A phenylalanine lies on a β-strand of the glycine cleavage system H protein, among valines and acidic side chains. This partly greasy, partly charged surface is the target site for a helical minibinder of 90 residues. All structures and binding outcomes here are computed predictions, not experimental measurements.

Target sequence: MEFPKNLRYSEEHEWVRVEGNKAYIGITSFAQAELGDIVFVELPEVGATIQQDEPFGSVESVKTVSELYAPVTGKVVEVNGELEDAPELVNSSPYEQAWMIVVELSDTAELDKLMDADKYEAMVKE

Starting binder: SNYYTPKTMKAFATMLYILRYRKEEGIEIDPEQSANRLYRMLRQAGAEPLDAVDIMFEFLDMLIEMGELPDEVRKIIEKVKELKKEVEAQ

The predicted pose of the binder on its target:
């Protein structure tokens, strides 16, 4: 299982793609594989603030419900509305079509706590 | 009625799929979690709070009539009754 090299990763299996002062956030291919078929996604509203390491939403699979933990602190500026109608995109396209939220970063130093792809791959293989 | 949209039907199909999957795999079916998920799906589909509760009862009663996991569904119905009280209090 390969993890895109241009992303940063949390211990809770969220990925971050930084574009300027904004960050796209989703869950990794490892996380969706462990969860199984995703049937429901609950995300914050635009304008909400999320805090690093605190819950920002949830996903439900056929197996379980899992909380989504914020990999960075920021204000939500976009939410992926397609996941309401097509939550299975989290399984089929976790890094491209199934980005979950976009946040405006409050503290770019928080990115230093995140793993690169090689470190994340080593962690999930343990 | 406007409650039986494609999104509402998808919510029903999804719930039945989860219930059957968890029963077959021996995974616990939490009645409160099941009720809350269906409610949230119906709210996302555009149902007003009390309409969502009414739709939930209709669907769950239908599952009982079809013989679909009746013991589990009865427990979920009890949680929908509790949810109804919370919705009415808002």
């Amino acid at each position: 299982m390969e993890f895109p090299k241009n992303l940063r990763y949390s211990e809770e299996h969220e990925w971050v793609r930084v574009e300027g002062n904004k960050a796209y956030i989703g869950i990794t291919s490892f996380a969706q594989a462990e969860l199984g078929d995703i049937v429901f996604v609950e995300l914050p509203e635009v304008g909400a603030t999320i805090q690093q390491d605190e819950p920002f939403g949830s996903v439900e699979s056929v197996k379980t419900v899992s909380e989504l933990y914020a990999p960075v602190t920021g204000k939500v500026v976009e939410v992926n509305g397609e996941l309401e109608d097509a939550p299975e995109l989290v399984n089929s396209s976790p890094y491209e079509q199934a980005w979950m939220i976009v946040v405006e970063l409050s503290d770019t130093a928080e990115l230093d706590k995140l793993m690169d792809a090689d470190k994340y791959e080593a962690m999930v293989k343990e | 009625s406007n409650y039986y949209t494609p999104k509402t039907m998808k919510a029903f199909a999804t719930m039945l799929y989860i219930l059957r999957y968890r029963k077959e795999e021996g995974i616990e079916i939490d009645p409160e979690q099941s009720a809350n998920r269906l409610y949230r799906m119906l709210r996302q589909a555009g149902a007003e709070p009390l309409d969502a509760v009414d739709i939930m009862f209709e669907f769950l009663d239908m599952l009982i009539e079809m013989g679909e996991l009746p013991d589990e569904v009865r427990k979920i119905i009890e949680k929908v009754k509790e949810l109804k009280k919370e919705v009415e209090a808002q």

The phenylalanine is target Phe40, and binder helix 2 meets it with Arg40, Met41 and Gln44. Binder helix 1 lays Thr14 and Ile18 on target Val39, and Tyr17 and Tyr21 on target Val62. Binder Arg22 and Arg37 both pair with target Glu60. Each variant mutates the best binder so far, called the incumbent, and is compared with it.

## Variant 1: K7R/I18W/R37H

Consider K7R/I18W/R37H. Relative to the starting design, predicted affinity is sharply lowered. Originally, binder Lys7 pairs with target Asp85, Ile18 rests on target Val39, and Arg37 pairs with target Glu60. The variant cannot be placed reliably on the target. Tryptophan may be too bulky for the isoleucine's space, but any of the mutations could be responsible.

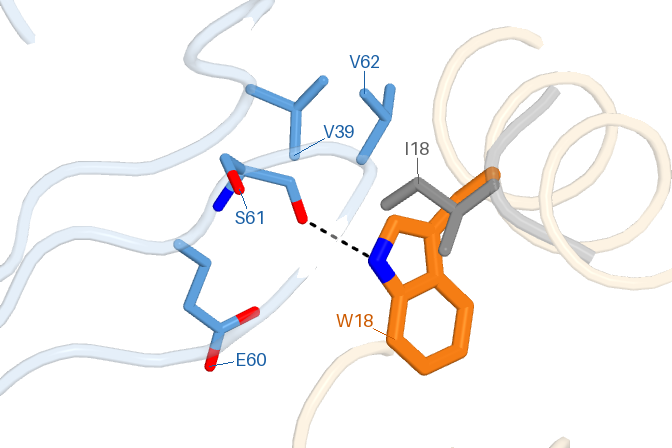
I18W, with the old side chain in gray, the new one in orange, and target Val39, Glu60, Ser61 and Val62 in blue. Dashes in these pictures mark polar contacts in a single prediction; a bond that most other predictions lack is treated as absent in the text.

## Variant 2: Y21M

Following Y21M, the binder is predicted to bind more weakly. The helix 1 tyrosine lies against Val62 in a target loop, whereas methionine leaves the binding geometry uncertain. A flat, rigid ring plausibly covers the valine better than a flexible chain does.

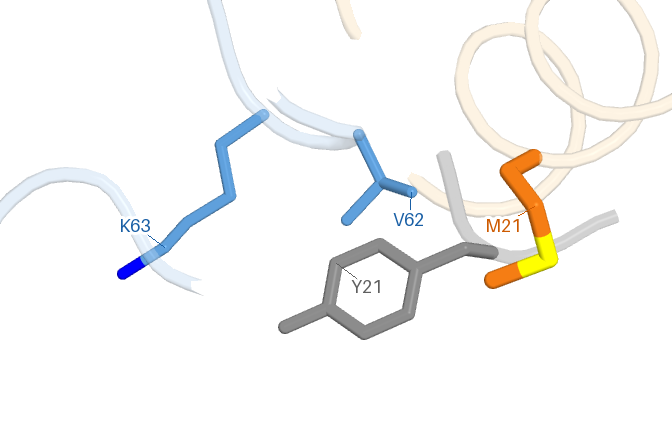
Y21M beside target Val62 and Lys63.

## Variant 3: E28V/P70V

The binder with E28V/P70V roughly matches the incumbent in predicted binding. Neither loop position 28 nor position 70 in helix 4 keeps contact with the target, before or after. Binder Tyr17 gains packing on target Val39 without evident benefit, and the mutations are dropped.

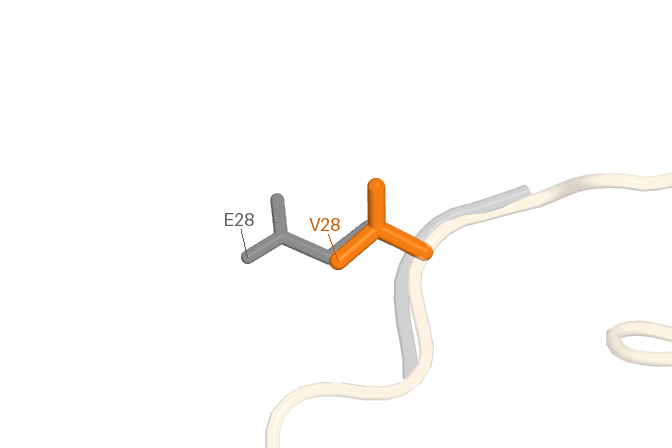
E28V, with no target residue close enough to draw.

## Variant 4: N2F

With N2F in place, the binder is expected to perform about as well as the incumbent, which stays. Neither side chain engages the target from this N-terminal loop, so the added hydrophobic ring presumably has nothing to bury itself against.

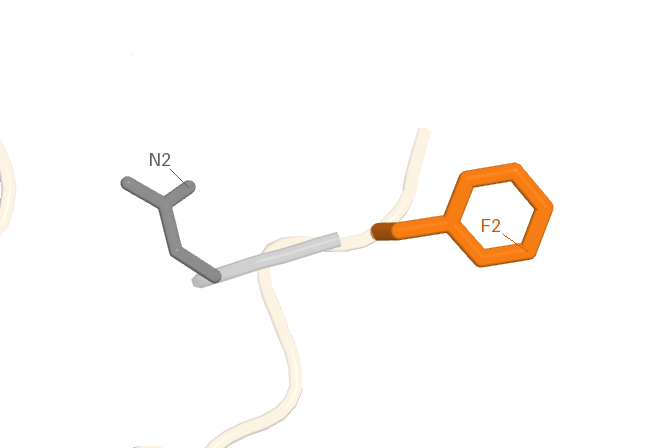
N2F, with the old binder laid onto the new pose and no target residue nearby.

## Variant 5: Y21Q/R22Y/Q33R

The predicted consequence of Y21Q/R22Y/Q33R is greatly weakened binding. In the incumbent, Tyr21 covers target Val62 and Gln33 touches target Val65. Binder Arg22 pairs with target Glu60 and hydrogen-bonds to the backbone of target Ser61 and Val62. No dependable complex emerges for the variant. Losing both a ring and a charge beside one loop is a plausible cause, though Q33R may contribute.

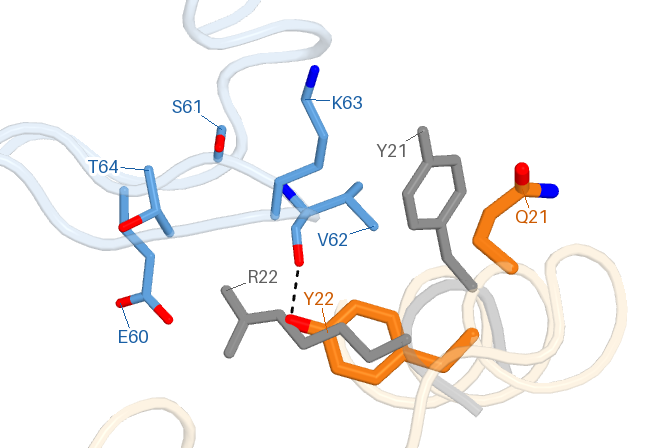
R22Y and Y21Q beside target residues Glu60 through Thr64.

## Variant 6: N2F/D61N

Consider N2F/D61N. Computed affinity is essentially neither raised nor lowered. Binder position 2 again finds no partner, and D61N removes a helix 3 charge that has no lasting contact with the target. The starting design remains the incumbent.

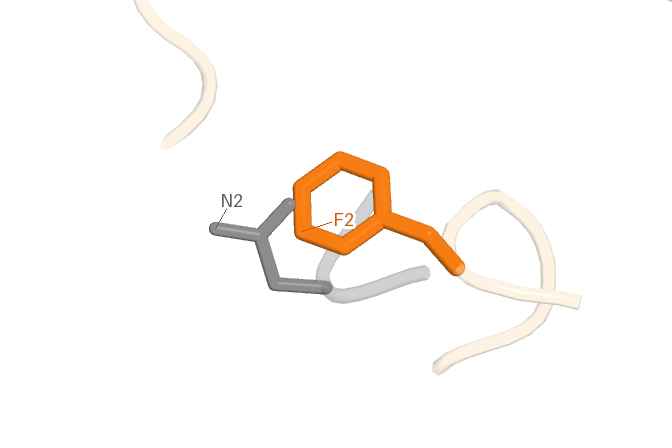
N2F, with no target residue within drawing distance.

## Variant 7: F12M/K79A

Following F12M/K79A, the binder is predicted to bind far more strongly, and it becomes the incumbent. Neither position 12 in helix 1 nor position 79 in helix 4 steadily touches the target in either design.

Elsewhere, binder Lys7 gains a salt bridge to target Glu84, Tyr17 reaches target Val39, and Arg37 takes over from Arg40 against target Phe40. The helices may settle differently, but the contacts do not directly explain the gain or show which mutation matters.

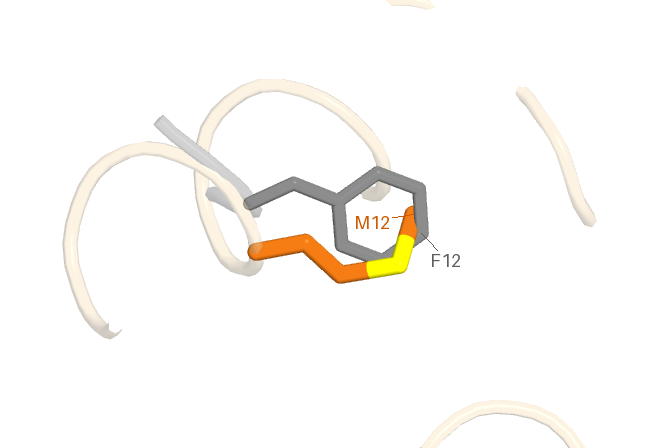
F12M, with no target residue near enough to show.

## Variant 8: R37S

The binder with R37S is predicted to outbind the incumbent, and replaces it. The helix 2 arginine lies across target Phe40, Glu60 and Val65 and forms salt bridges with Glu42 and Glu60. Serine offers only a hydrogen bond to target Glu60, but binder Arg40 now returns to target Phe40, and Gln33 to target Val65. The likely lesson is that a small residue can help by making room for its neighbours.

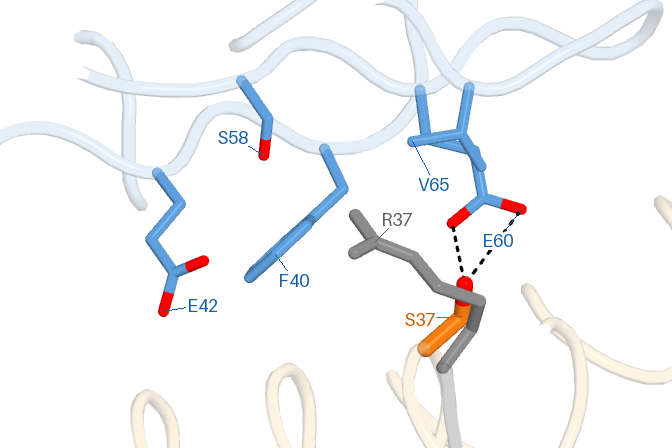
R37S among target Phe40, Glu42, Ser58, Glu60 and Val65.

## Variant 9: T14M/R40Y

With T14M/R40Y in place, the binder falls far below the incumbent in predicted affinity. Methionine still touches target Val39 and tyrosine still touches target Phe40, but the salt bridge to target Glu42 disappears, and binder Ile18 leaves target Glu60. The missing charge is a reasonable suspect, as is the extra bulk at position 14.

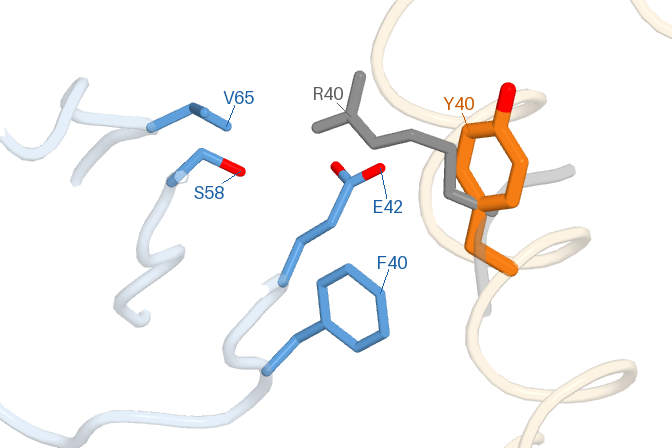
R40Y near target Phe40, Glu42, Ser58 and Val65.

## Variant 10: M12L/M41F/Q44R

The computed consequence of M12L/M41F/Q44R is strengthened binding, and all three mutations are carried forward. Binder position 12 remains outside the interface. In helix 2, Phe41 keeps methionine's contact with target Phe40 and extends to Glu60. Binder Arg44, like the glutamine, lies against target Phe40 and Glu84 and hydrogen-bonds to the backbone of target Val41.

Target Glu60 also gains a salt bridge from binder Arg40 while losing touch with binder Ile18. Aromatic packing and added positive charge should both suit this surface, but their shares cannot be separated.

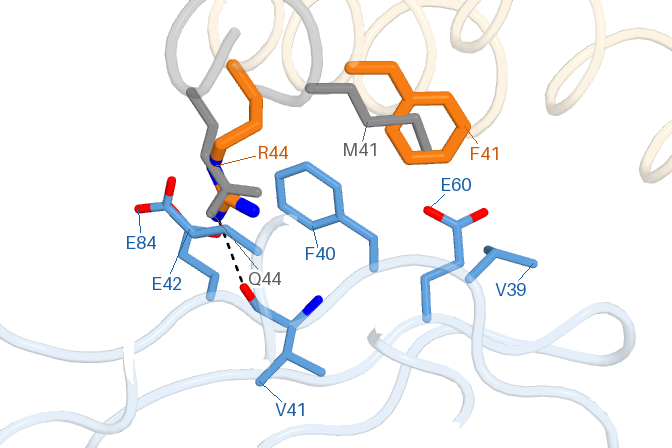
Q44R and M41F facing target Val39 through Glu42, Glu60 and Glu84.

## Variant 11: S37R/F41M/R44Q

Consider S37R/F41M/R44Q, which restores the original helix 2. Relative to the incumbent, predicted affinity is greatly lowered. Binder Arg37 spreads over target Phe40, Glu42, Ser58, Glu60 and Val65. Meanwhile, binder Met41 misses target Glu60, Gln44 misses target Glu84, Arg40 loses its bridge to target Glu60, and Tyr17 loses its hydrogen bond to target Asp37. A well-connected arginine apparently does not make up for what is lost around it.

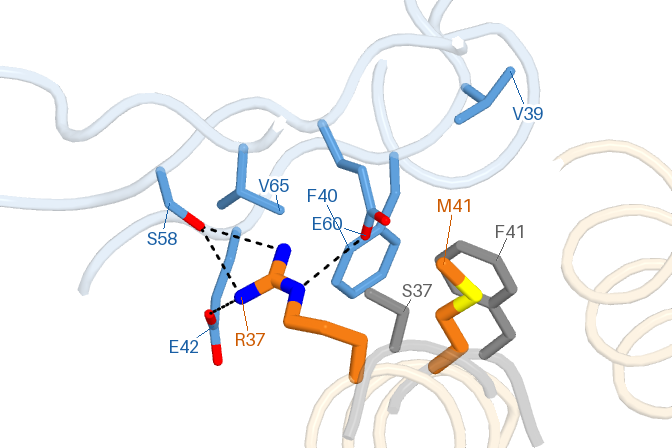
S37R and F41M near target Phe40, Glu42, Ser58, Glu60 and Val65.

## Variant 12: R22K

Following R22K, the binder is expected to bind about as strongly as before, and the incumbent stays. Lysine gives up the salt bridge to target Glu60 and the hydrogen bonds to the loop backbone, and leans on target Lys63 instead. Binder Arg44 gains a salt bridge to target Glu84. The particular bonds of Arg22 thus seem dispensable, at least while the charge remains.

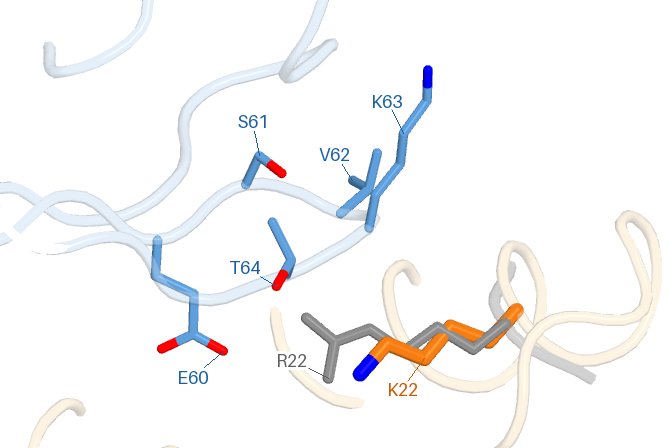
R22K alongside target residues Glu60 through Thr64.

## Variant 13: Y17R/F57L/K85A

The binder with Y17R/F57L/K85A about matches the incumbent in modelled affinity and is not adopted. Binder position 17 trades a hydrogen bond to target Asp37 and packing on target Val62 for a salt bridge to that aspartate, perhaps an even exchange. Binder Tyr21 also reaches target Lys63. The other mutations, in helices 3 and 4, lie off the interface.

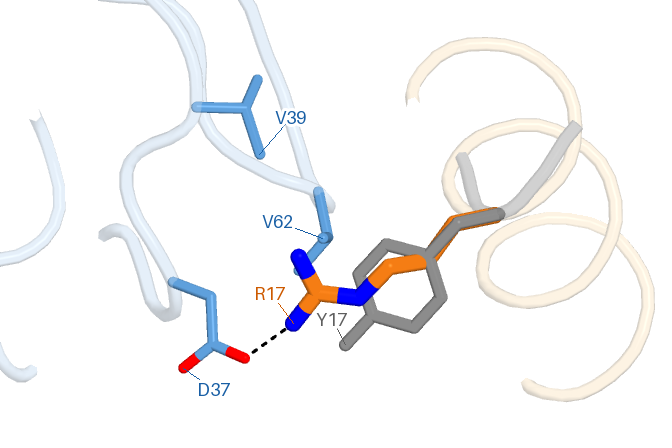
Y17R near target Asp37, Val39 and Val62.

## Variant 14: Y17R/S37R/I64V

With Y17R/S37R/I64V in place, the binder is predicted to underperform the incumbent by a wide margin. Binder Tyr17 and Ser37 hydrogen-bond to target Asp37 and Glu60 respectively, while Ile64 in helix 3 has no steady partner. The new arrangement is too uncertain to read. Variant 8 makes S37R a suspect, although it is not isolated here.

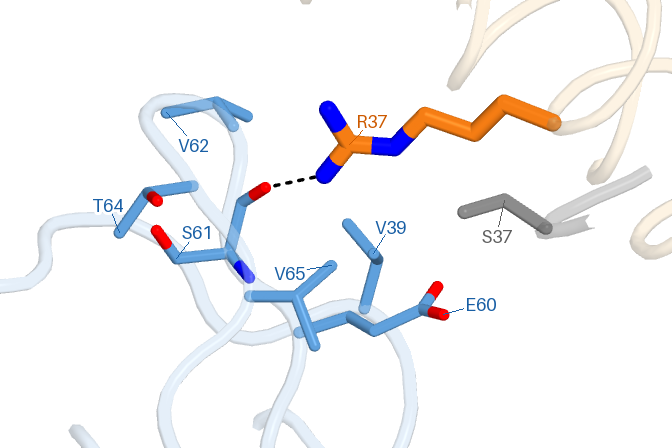
S37R with target Val39, Glu60, Val62 and Val65.

## Variant 15: K10Y/Q33S/R44K

The expected consequence of K10Y/Q33S/R44K is much weaker binding. Binder position 10 loses its faint contact with target Asp85, and the shorter Ser33 only grazes target Val65. Binder Lys44 still lies against target Phe40 and Glu84 but lacks the hydrogen bond to the backbone of target Val41. Both arginine and glutamine make that bond, so its loss may be part of the cost.

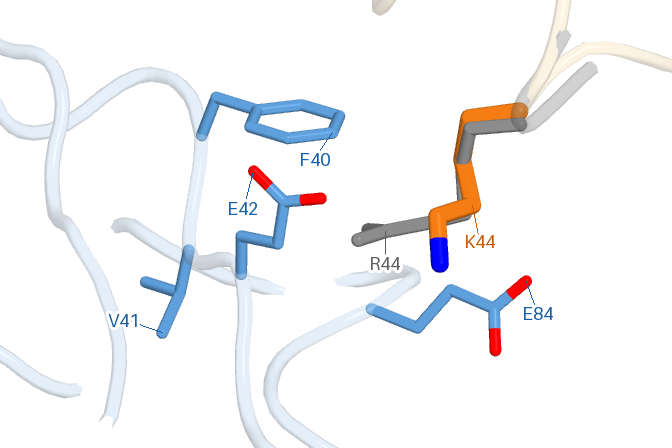
R44K beside target Phe40, Val41, Glu42 and Glu84.

## Variant 16: R22M

Consider R22M. Computed affinity drops far below that of the incumbent. Methionine abandons arginine's bonds to target Glu60, Ser61 and Val62 and rests on target Lys63, while binder Arg44 pairs with target Glu84. These are the same changes seen with the tolerated lysine, so contacts alone do not explain the result. The natural inference is that positive charge matters here, attracting the acidic surface even without a persistent salt bridge.

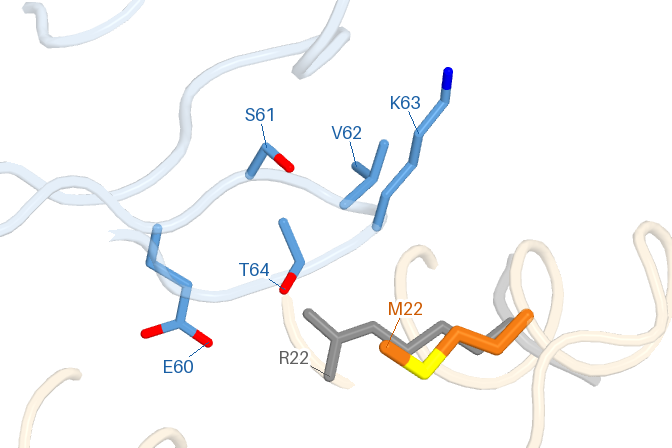
R22M next to target residues Glu60 through Thr64.

## Variant 17: Y21F/Q33R/R40E

Following Y21F/Q33R/R40E, the binder is predicted to bind far more weakly. The new side chains keep their packing on target Val62, Val65 and Phe40 respectively. Binder Glu40, however, loses arginine's salt bridges to target Glu42 and Glu60 and its hydrogen bond to target Ser58. Repulsion among carboxylates is the likeliest explanation, though the other mutations may share the blame.

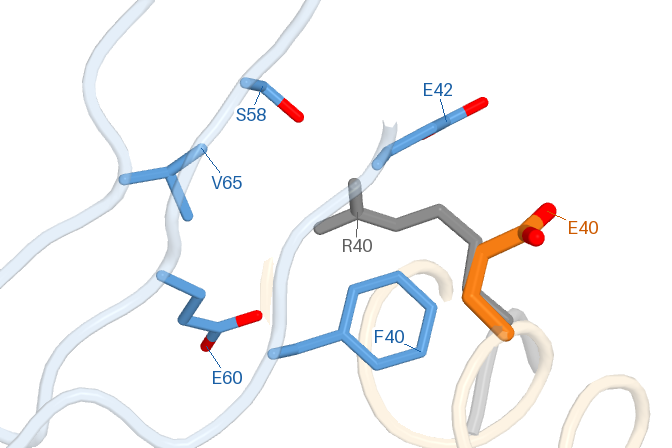
R40E among target Phe40, Glu42, Ser58, Glu60 and Val65.

## Variant 18: Y21W/R22Y/S37H

The binder with Y21W/R22Y/S37H falls far short of the incumbent in predicted binding. The mutations enlarge the ring that covers target Val62, remove a positive charge beside target Glu60, and replace the small serine bonded to that glutamate. With no trustworthy model of the complex, crowding and lost attraction remain conjectures.

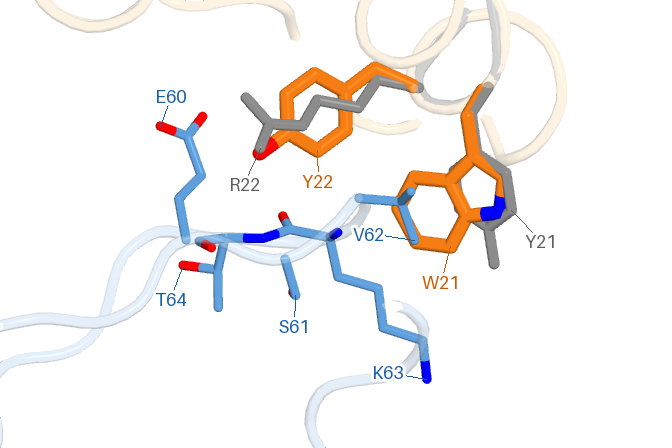
R22Y and Y21W near target Glu60 through Thr64, with the variant laid onto the earlier design's pose.

## Variant 19: T14L/R22T/F41E

With T14L/R22T/F41E in place, the binder is expected to bind much more weakly than the incumbent. Leucine adds bulk where Thr14 meets target Val39, threonine removes the charge of Arg22, and glutamate replaces the ring lying against target Phe40 and Glu60. The new contacts cannot be assigned, but a more negative face probably suits this acidic site poorly.

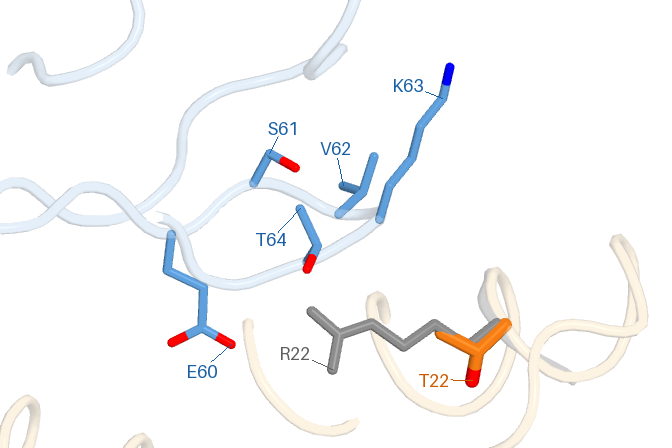
R22T near target Glu60 through Thr64, with the variant superimposed on the earlier design's pose.

## What the target asks of a binder

The best design is variant 10, which carries F12L/R37S/M41F/Q44R/K79A relative to the start and is predicted to bind far more strongly.

Final binder: SNYYTPKTMKALATMLYILRYRKEEGIEIDPEQSANSLYRFLRRAGAEPLDAVDIMFEFLDMLIEMGELPDEVRKIIEAVKELKKEVEAQ

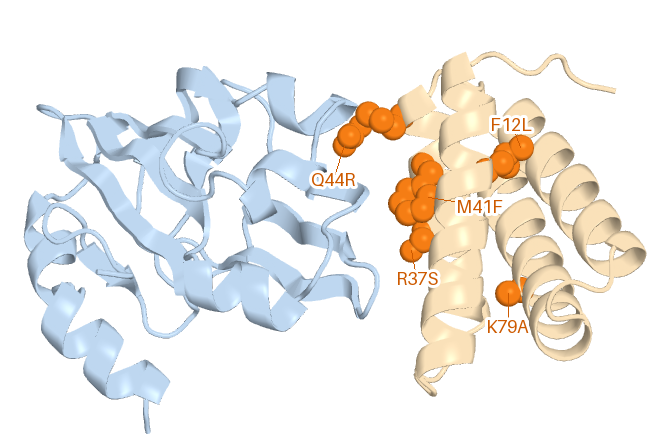
The whole final complex, with the target in pale blue, the binder in pale orange, and side chains that differ from the start as orange spheres.

The predictions favor hydrophobic packing bordered by positive charge. On binder helix 2, Arg40, Phe41 and Arg44 surround target Phe40, with Arg40 also pairing with target Glu42 and Glu60, and Arg44 bonding to the backbone of target Val41. Binder position 37 does better with a small, polar serine than with arginine, and Gln33 is long enough to reach target Val65.

On helix 1, they favor keeping the modestly sized Thr14 and Ile18 against target Val39, tyrosine at 21 against target Val62, and arginine or lysine at 22. Position 17 appears to accept tyrosine or arginine as a partner for target Asp37. Positions outside the interface can matter too, as 12 and 79 jointly show.

The changes to avoid, by these predictions, are a neutral residue at binder position 22, methionine in place of the ring at 21, and arginine at 37. Acidic residues at 40 or 41 and extra bulk at 14 or 18 also look unfavorable, although that evidence comes only from combined mutations.